# Binder design review: an NlpC family hydrolase

The target is a cell wall-associated NlpC family hydrolase from Nonomuraea, or possibly one domain of it.

Target sequence: MPLRQLTMPRIVVLAYEYQGIPYSWGGGHKERPGPSTGTCQGYSGKIKPCPARRTRGLDCSGLTRLVYARAHGYDVLGPGNTDDHLRRMRKVTDPRPGDLVFFGKRRTHHVGIYLGDGKMMNAPETGAVVRVDDIAGRKHLRGYYRL

Starting minibinder: MSEEDEKLLKEFVKFADEAYKKMGSSSGFIEVDGKRGPSFDPKEFEKDLSEKPELREFYRRVREQ

Modelled complex:
Amino acid sequence: MPLRQLTMPRIVVLAYEYQGIPYSWGGGHKERPGPSTGTCQGYSGKIKPCPARRTRGLDCSGLTRLVYARAHGYDVLGPGNTDDHLRRMRKVTDPRPGDLVFFGKRRTHHVGIYLGDGKMMNAPETGAVVRVDDIAGRKHLRGYYRL
Amino acid sequence: MSEEDEKLLKEFVKFADEAYKKMGSSSGFIEVDGKRGPSFDPKEFEKDLSEKPELREFYRRVREQ
Repeated sequence: MPLRQLTMPRIVVLAYEYQGIPYSWGGGHKERPGPSTGTCQGYSGKIKPCPARRTRGLDCSGLTRLVYARAHGYDVLGPGNTDDHLRRMRKVTDPRPGDLVFFGKRRTHHVGIYLGDGKMMNAPETGAVVRVDDIAGRKHLRGYYRL
Repeated sequence: MSEEDEKLLKEFVKFADEAYKKMGSSSGFIEVDGKRGPSFDPKEFEKDLSEKPELREFYRRVREQ
């Protein structure tokens, strides 16, 4: 189904509603989109012991899943990881606010919602909250993607 | 999306970034899993747009679609 004319601006507007939600490793990947407790499987962050099982929040793809689901009216990206979501999308050379920005050389390891002007809304890491960050501050920019 | 909507979206992003910086001092906080963080409240944000009626209407129209 093609994007409605307001879906891309809607993605951006809705993304700002989640600022301040804690990052949780594996958060946002349960049956329905939205903040959830996470998992400590595969956790390698600096904060120890791993807090994810007691932290209701979002990881990077959990945030993008949630925002896209609200903007589209259904869970268009699904529960998968950043690589799973990337495979559903096409790379664009003229990025627009609302596109997803992915990071990682071979496998992706991070994703955010492009806001324009080199900025993204993202859930950056354990110990942080959903916030606006500069894209240039993160390594291994893979590119910008659109459904 | 119209050229007017593109301009308004860019204006929204600028305003929202500035408003978020101020929210840390003037907005309420929510508790998520026993931790406090800045909250985003659409109605409070809409009040911040009171002096920008075109942007306020854009925000309402886009958000509610």

All structures and binding outcomes here come from computation, and none has been measured.

## 1. I30L, Y59F and R63F

The first candidate changes three binder residues. I30, in strand 1, has no steady target contact, while Y59, in helix 3, packs against target V13. R63, also in helix 3, touches that valine, forms a salt bridge with target E17 and a backbone hydrogen bond with target R10, and lies near the target's like-charged R70.

Predicted binding is much weaker, and the starting design remains the incumbent. No reliable pose emerges. Losing the salt bridge may contribute, but the three effects cannot be separated.

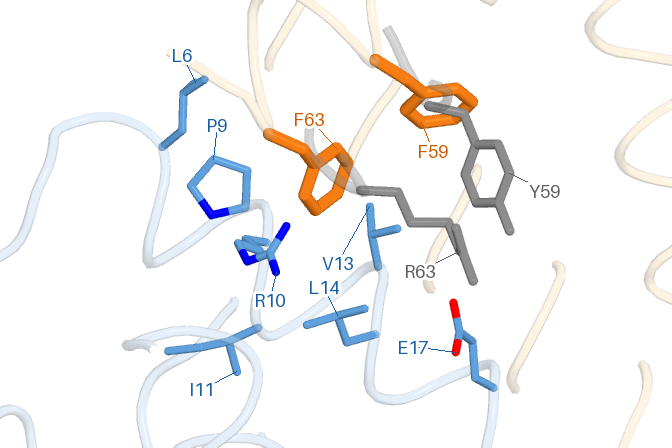
R63F and Y59F overlaid on the incumbent's pose near target R10, V13 and E17, with old side chains gray, new ones orange and target residues blue. Dashes in these pictures mark polar contacts in a single prediction; the text counts only contacts that most of the models share.

## 2. G37Y

Binder G37, in strand 2, only grazes target G20.

With tyrosine there, the candidate is predicted to bind better and becomes the incumbent. Y37 packs against target G20 and P22, and binder I30 now reaches target I21. The ring probably covers nonpolar loop surface that glycine leaves exposed.

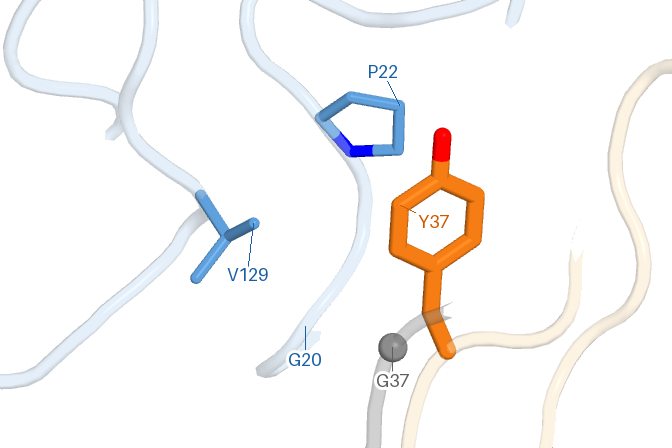
G37Y beside target G20, P22 and V129.

## 3. V32A

This mutation shortens binder V32, a strand 1 residue with no consistent target contact.

Predicted binding is essentially unchanged, so the incumbent keeps valine. A32 packs against target P22, but the contact brings no evident net gain.

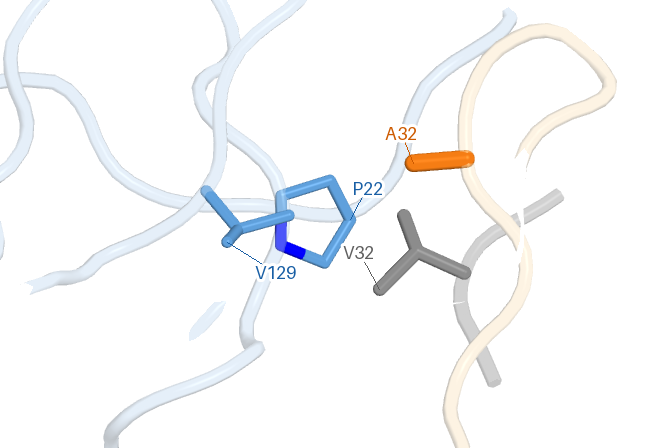
V32A near target P22 and V129, with the old binder overlaid on the new pose.

## 4. V13P

The binder's V13, in helix 1, rests against target Y16 and is replaced by proline.

The candidate is predicted to bind about as well, and the incumbent stays. P13 only brushes target Y16 and L115. Binder L9 stops packing against target P97, and binder D17 against target Y16. The contacts do not explain this tolerance, which is surprising since proline usually strains a helix.

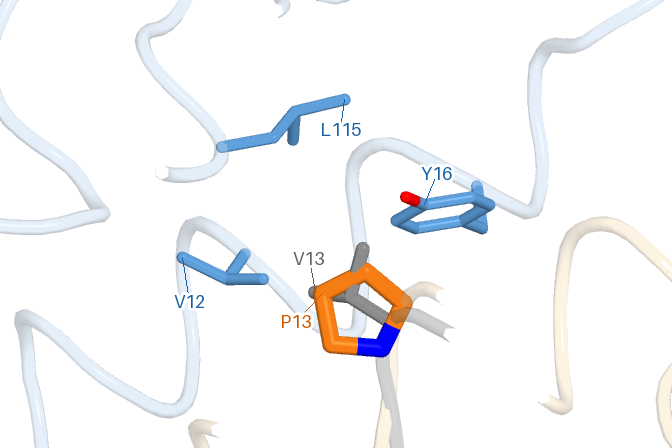
V13P with target V12, Y16 and L115.

## 5. F12E

Binder F12, in helix 1, packs against target V12, V13 and Y16. The mutation swaps its ring for a carboxylate.

Predicted binding is far weaker, and F12 is retained. The candidate has no dependable pose. Glutamate probably both removes hydrophobic packing and puts a charge where shedding water is costly.

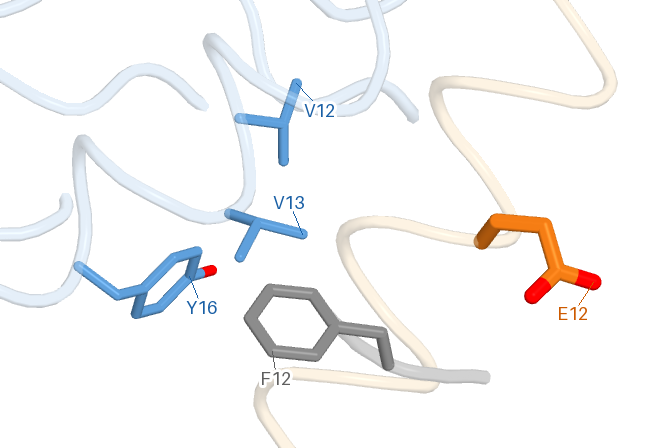
F12E overlaid on the incumbent's pose, with target V12, V13 and Y16.

## 6. E6Q

Binder E6, early in helix 1, forms a salt bridge with target R96. Glutamine has a similar shape without the charge.

Predicted binding holds level, and the incumbent is unchanged. Q6 makes no lasting target contact, which suggests the salt bridge adds little, as is common for ion pairs exposed to water.

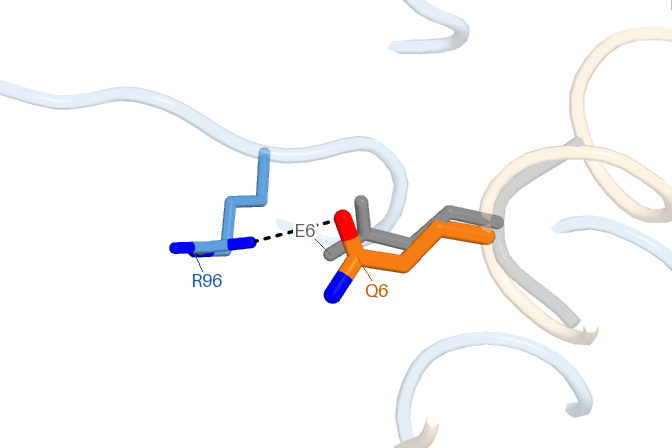
E6Q beside target R96.

## 7. A16L

Binder A16, in helix 1, sits against target Y16. Leucine adds three carbons here.

This candidate is predicted to bind much worse and is set aside. L16 touches target V13 and Y16, and binder M1, E6 and V13 gain packing with target M8, R96 and L115, respectively. However, binder F12 loses target V12 and Y16, and binder D17 loses its hydrogen bond to that tyrosine. The extra bulk seems to disturb the close fit of helix 1, and the added contacts do not compensate.

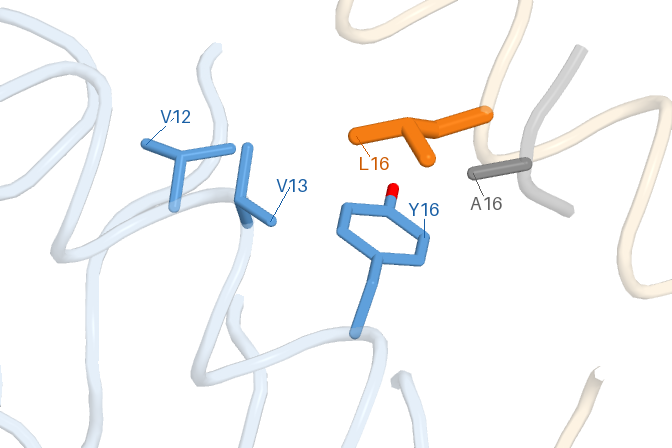
A16L with target V12, V13 and Y16.

## 8. A16V

The same binder alanine, packed against target Y16, now becomes valine.

Predicted binding is weaker, though less so than with leucine, and A16 stays. V16 still meets target Y16, but binder F12 loses target V12 and binder Q65 loses target R10. Both substitutions suggest that this position has room only for a small side chain.

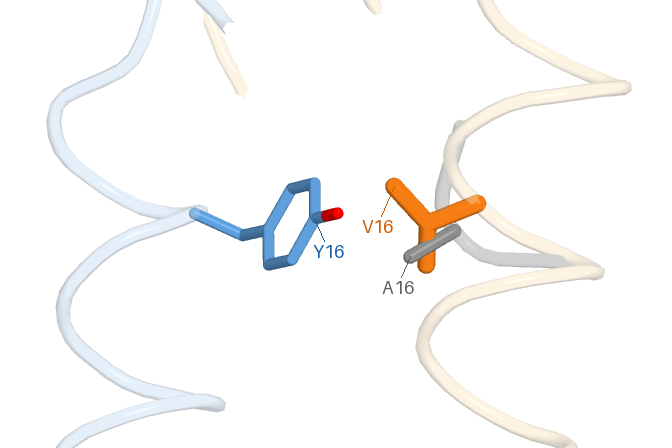
A16V beside target Y16.

## 9. D5E

Binder D5, near the start of helix 1, makes only glancing contact with target L6. Glutamate keeps the charge and adds one methylene.

Predicted binding is stronger, making this candidate the incumbent, with E5 and Y37. E5 touches target L6 just as lightly, so the contacts do not account for the gain.

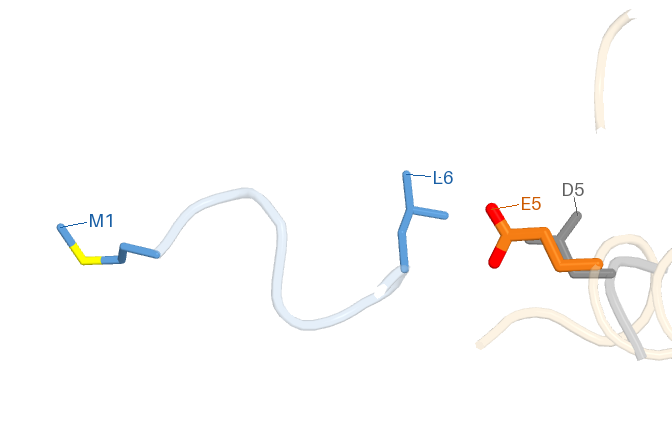
D5E with target M1 and L6.

## 10. E5P

Proline replaces binder E5, which skims target L6.

The candidate is predicted to bind worse, and glutamate is kept. P5 has no steady target contact, and binder M1 no longer packs against target P9. The binder's N-terminal end may be displaced, although the cause is uncertain.

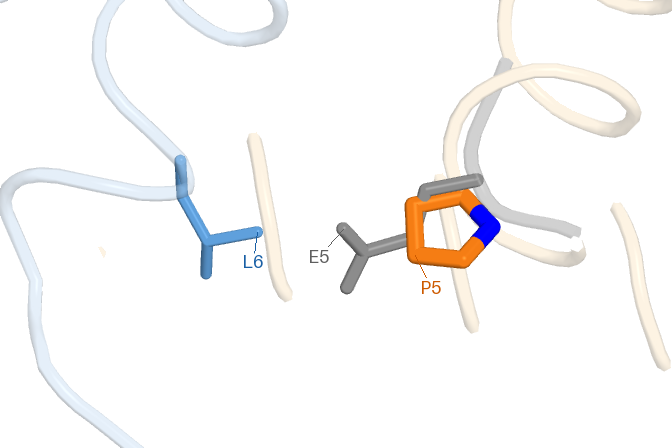
E5P beside target L6.

## 11. S25L, K35Y and R63K

Binder S25, in a loop, and K35, in strand 2, have no consistent target contacts. Binder R63 packs against target V13, pairs with target E17 and makes the backbone hydrogen bond with target R10.

Together, the mutations give much stronger predicted binding, and all three enter the incumbent. L25 lightly touches target Q19, G20 and V129. Y35 packs against and hydrogen-bonds to target R56. K63 packs against target E17 and preserves the salt bridge, but gives up the other two contacts.

Elsewhere, binder V32 gains target Y18, binder Y37 gains target P35, and binder Y20 moves from target Q19 to Y16. Binder F12 loses target V12 and Y16. Broader coverage of the target's loops may explain the gain, but this candidate alone cannot credit any one mutation.

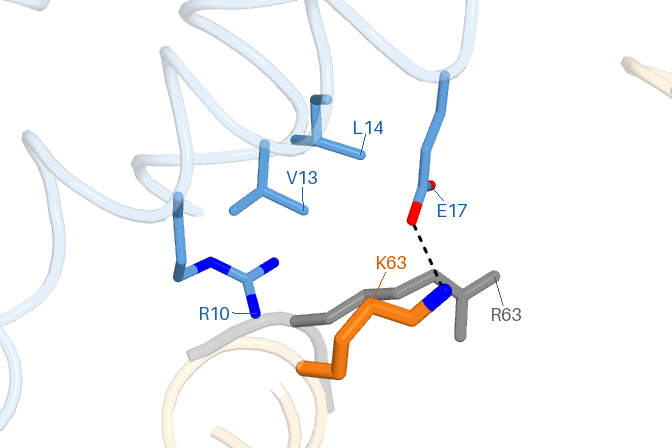
R63K with target R10, V13, L14 and E17.

## 12. L25S

This mutation returns binder L25, which grazes target Q19, G20 and V129, to serine.

Predicted binding is weaker, so leucine stays. S25 has no steady contact. Binder F40 shifts from target Q19 to E17, binder Y20 regains target Q19, and binder K63 makes a backbone hydrogen bond with target R10. The reversal shows that L25 contributes to the predicted gain, perhaps through light hydrophobic contact or by shaping its loop.

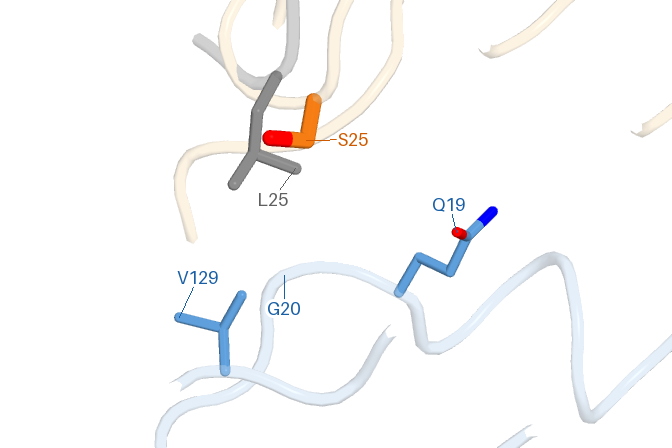
L25S with target Q19, G20 and V129.

## 13. V62A

Binder V62, in helix 3, packs against target P9, R10 and V13 and forms a backbone hydrogen bond with that arginine.

Trimmed to alanine, the candidate is predicted to bind far worse, and the incumbent stands. A62 holds no steady contact, the pose shifts, and binder D17 stops packing against target Y16. Valine's two methyl groups probably seat helix 3 against the target's helix.

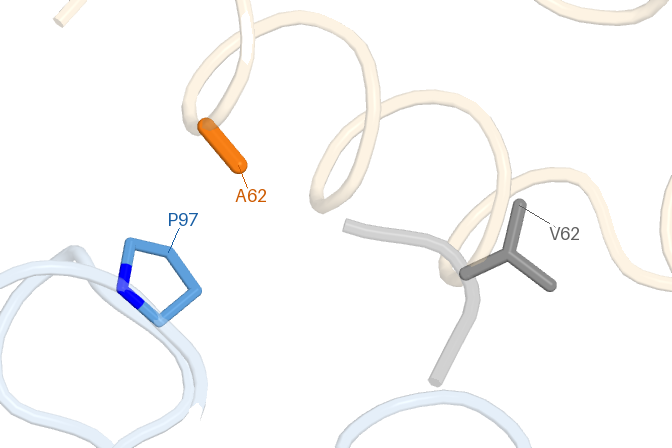
V62A with target P97, the old binder overlaid on the new pose.

## 14. E5N

In the incumbent, binder E5 just brushes target Q5 and L6. Asparagine is shorter and neutral.

Predicted binding is much weaker, and E5 is retained. No credible pose is found, a larger effect than such faint contacts can explain. Charge may matter, but it would not account for glutamate's advantage over aspartate.

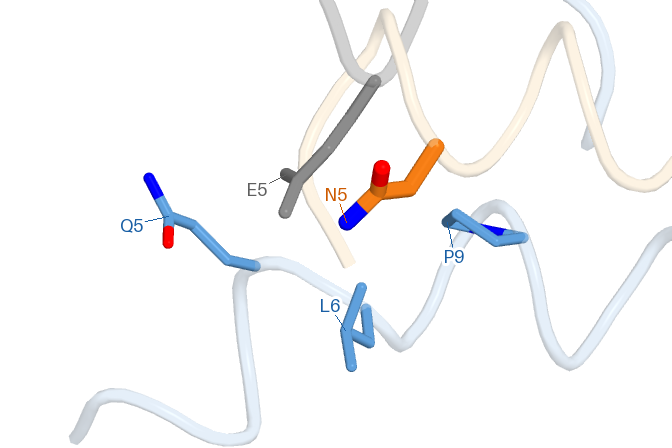
E5N overlaid on the incumbent's pose, with target Q5, L6 and P9.

## 15. E5L, E6D and F40A

Binder E5 lightly touches target Q5 and L6, while binder E6 packs against target R96 and forms a salt bridge with it. Binder F40, in the loop after strand 2, packs against target Q19.

The combination is predicted to bind much worse, and none of it is carried forward. The pose cannot be determined with confidence. Replacing the sensitive E5 and removing the F40 ring are both plausible causes, but neither is isolated from the other or from E6D.

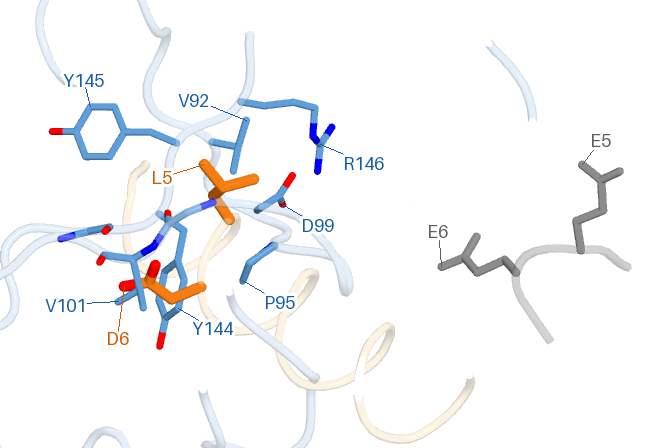
E5L and E6D overlaid on the incumbent's pose, with target residues including P95, D99, Y144 and R146.

## 16. S39G

Binder S39, in strand 2, hydrogen-bonds to the backbone of target Q19.

With glycine, predicted binding is weaker, and serine stays. G39 makes only marginal contact with target Q19. The lost hydrogen bond is the likely cause, and glycine may also loosen the strand.

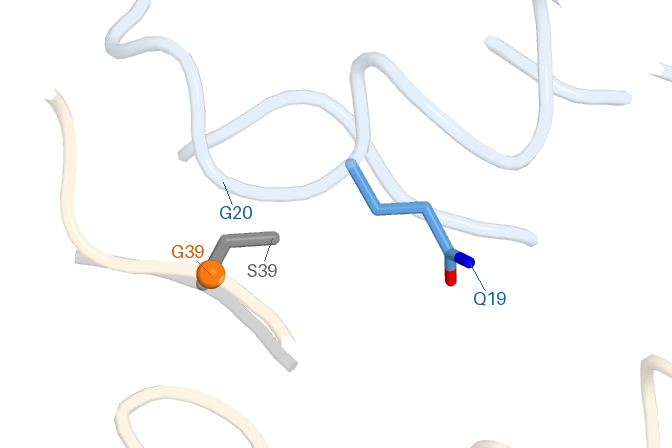
S39G with target Q19 and G20.

## 17. F40L

Binder F40, which lies against target Q19, becomes leucine, still hydrophobic but smaller and not aromatic.

The candidate is predicted to bind far worse, so the incumbent keeps F40. No reliable pose emerges. Hydrophobicity alone appears insufficient, and the flat ring may be needed to cover target Q19 or to support the binder's own fold.

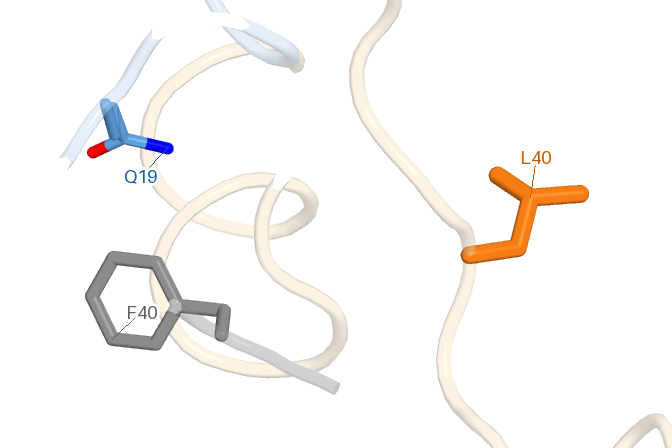
F40L overlaid on the incumbent's pose, beside target Q19.

## 18. Y35Q

Binder Y35 packs against target R56 and hydrogen-bonds to it. Glutamine is polar but lacks the ring.

Predicted binding is about the same, and the incumbent keeps tyrosine. Q35 only grazes target R56, while binder Y37 begins packing against it. That neighbor may compensate, or the original contact may simply contribute little.

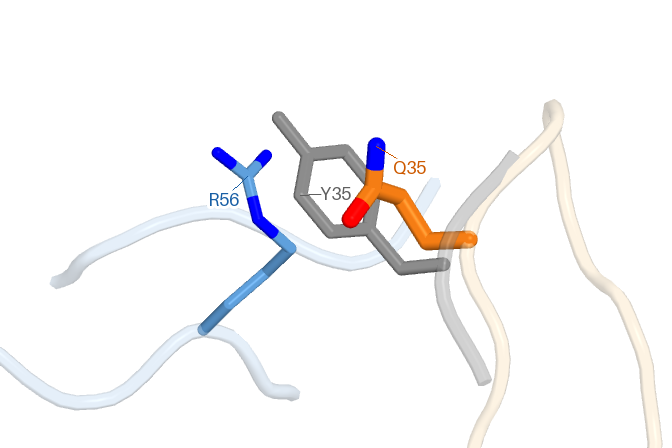
Y35Q beside target R56.

## The final design

The best design is candidate 11, which carries D5E, S25L, K35Y, G37Y and R63K. It is predicted to bind much better than the starting design, with a confidently modelled interface.

Final sequence: MSEEEEKLLKEFVKFADEAYKKMGLSSGFIEVDGYRYPSFDPKEFEKDLSEKPELREFYRRVKEQ

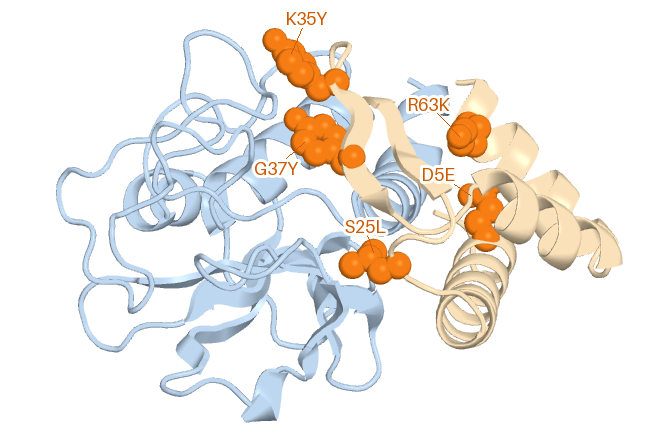
The whole final complex, with the target pale blue, the binder pale orange and side chains that differ from the start as orange spheres.

## What this target wants from a binder

The predictions favor close nonpolar packing along the target helix bearing P9, V12, V13 and Y16. On the binder, that means phenylalanine at 12, valine at 62 and a small alanine at 16. A carboxylate at 12, more bulk at 16 or trimming 62 to alanine weakens predicted binding.

Along the target loop from Q19 to P22, the predictions favor binder tyrosine at 37, leucine at 25, serine at 39 for its hydrogen bond to the target backbone, and phenylalanine at 40, where even leucine is a poor substitute. Glutamate is preferred at binder position 5 over aspartate, proline and asparagine, for reasons the contacts leave unclear.

Every incumbent has a positive residue at binder position 63 facing target E17, although its value is never tested alone. Binder positions 6, 13, 32 and 35 each tolerate the single substitution tried there. Their contacts, including those with target R96 and R56, appear more negotiable than the fit at binder positions 12, 16, 40 and 62.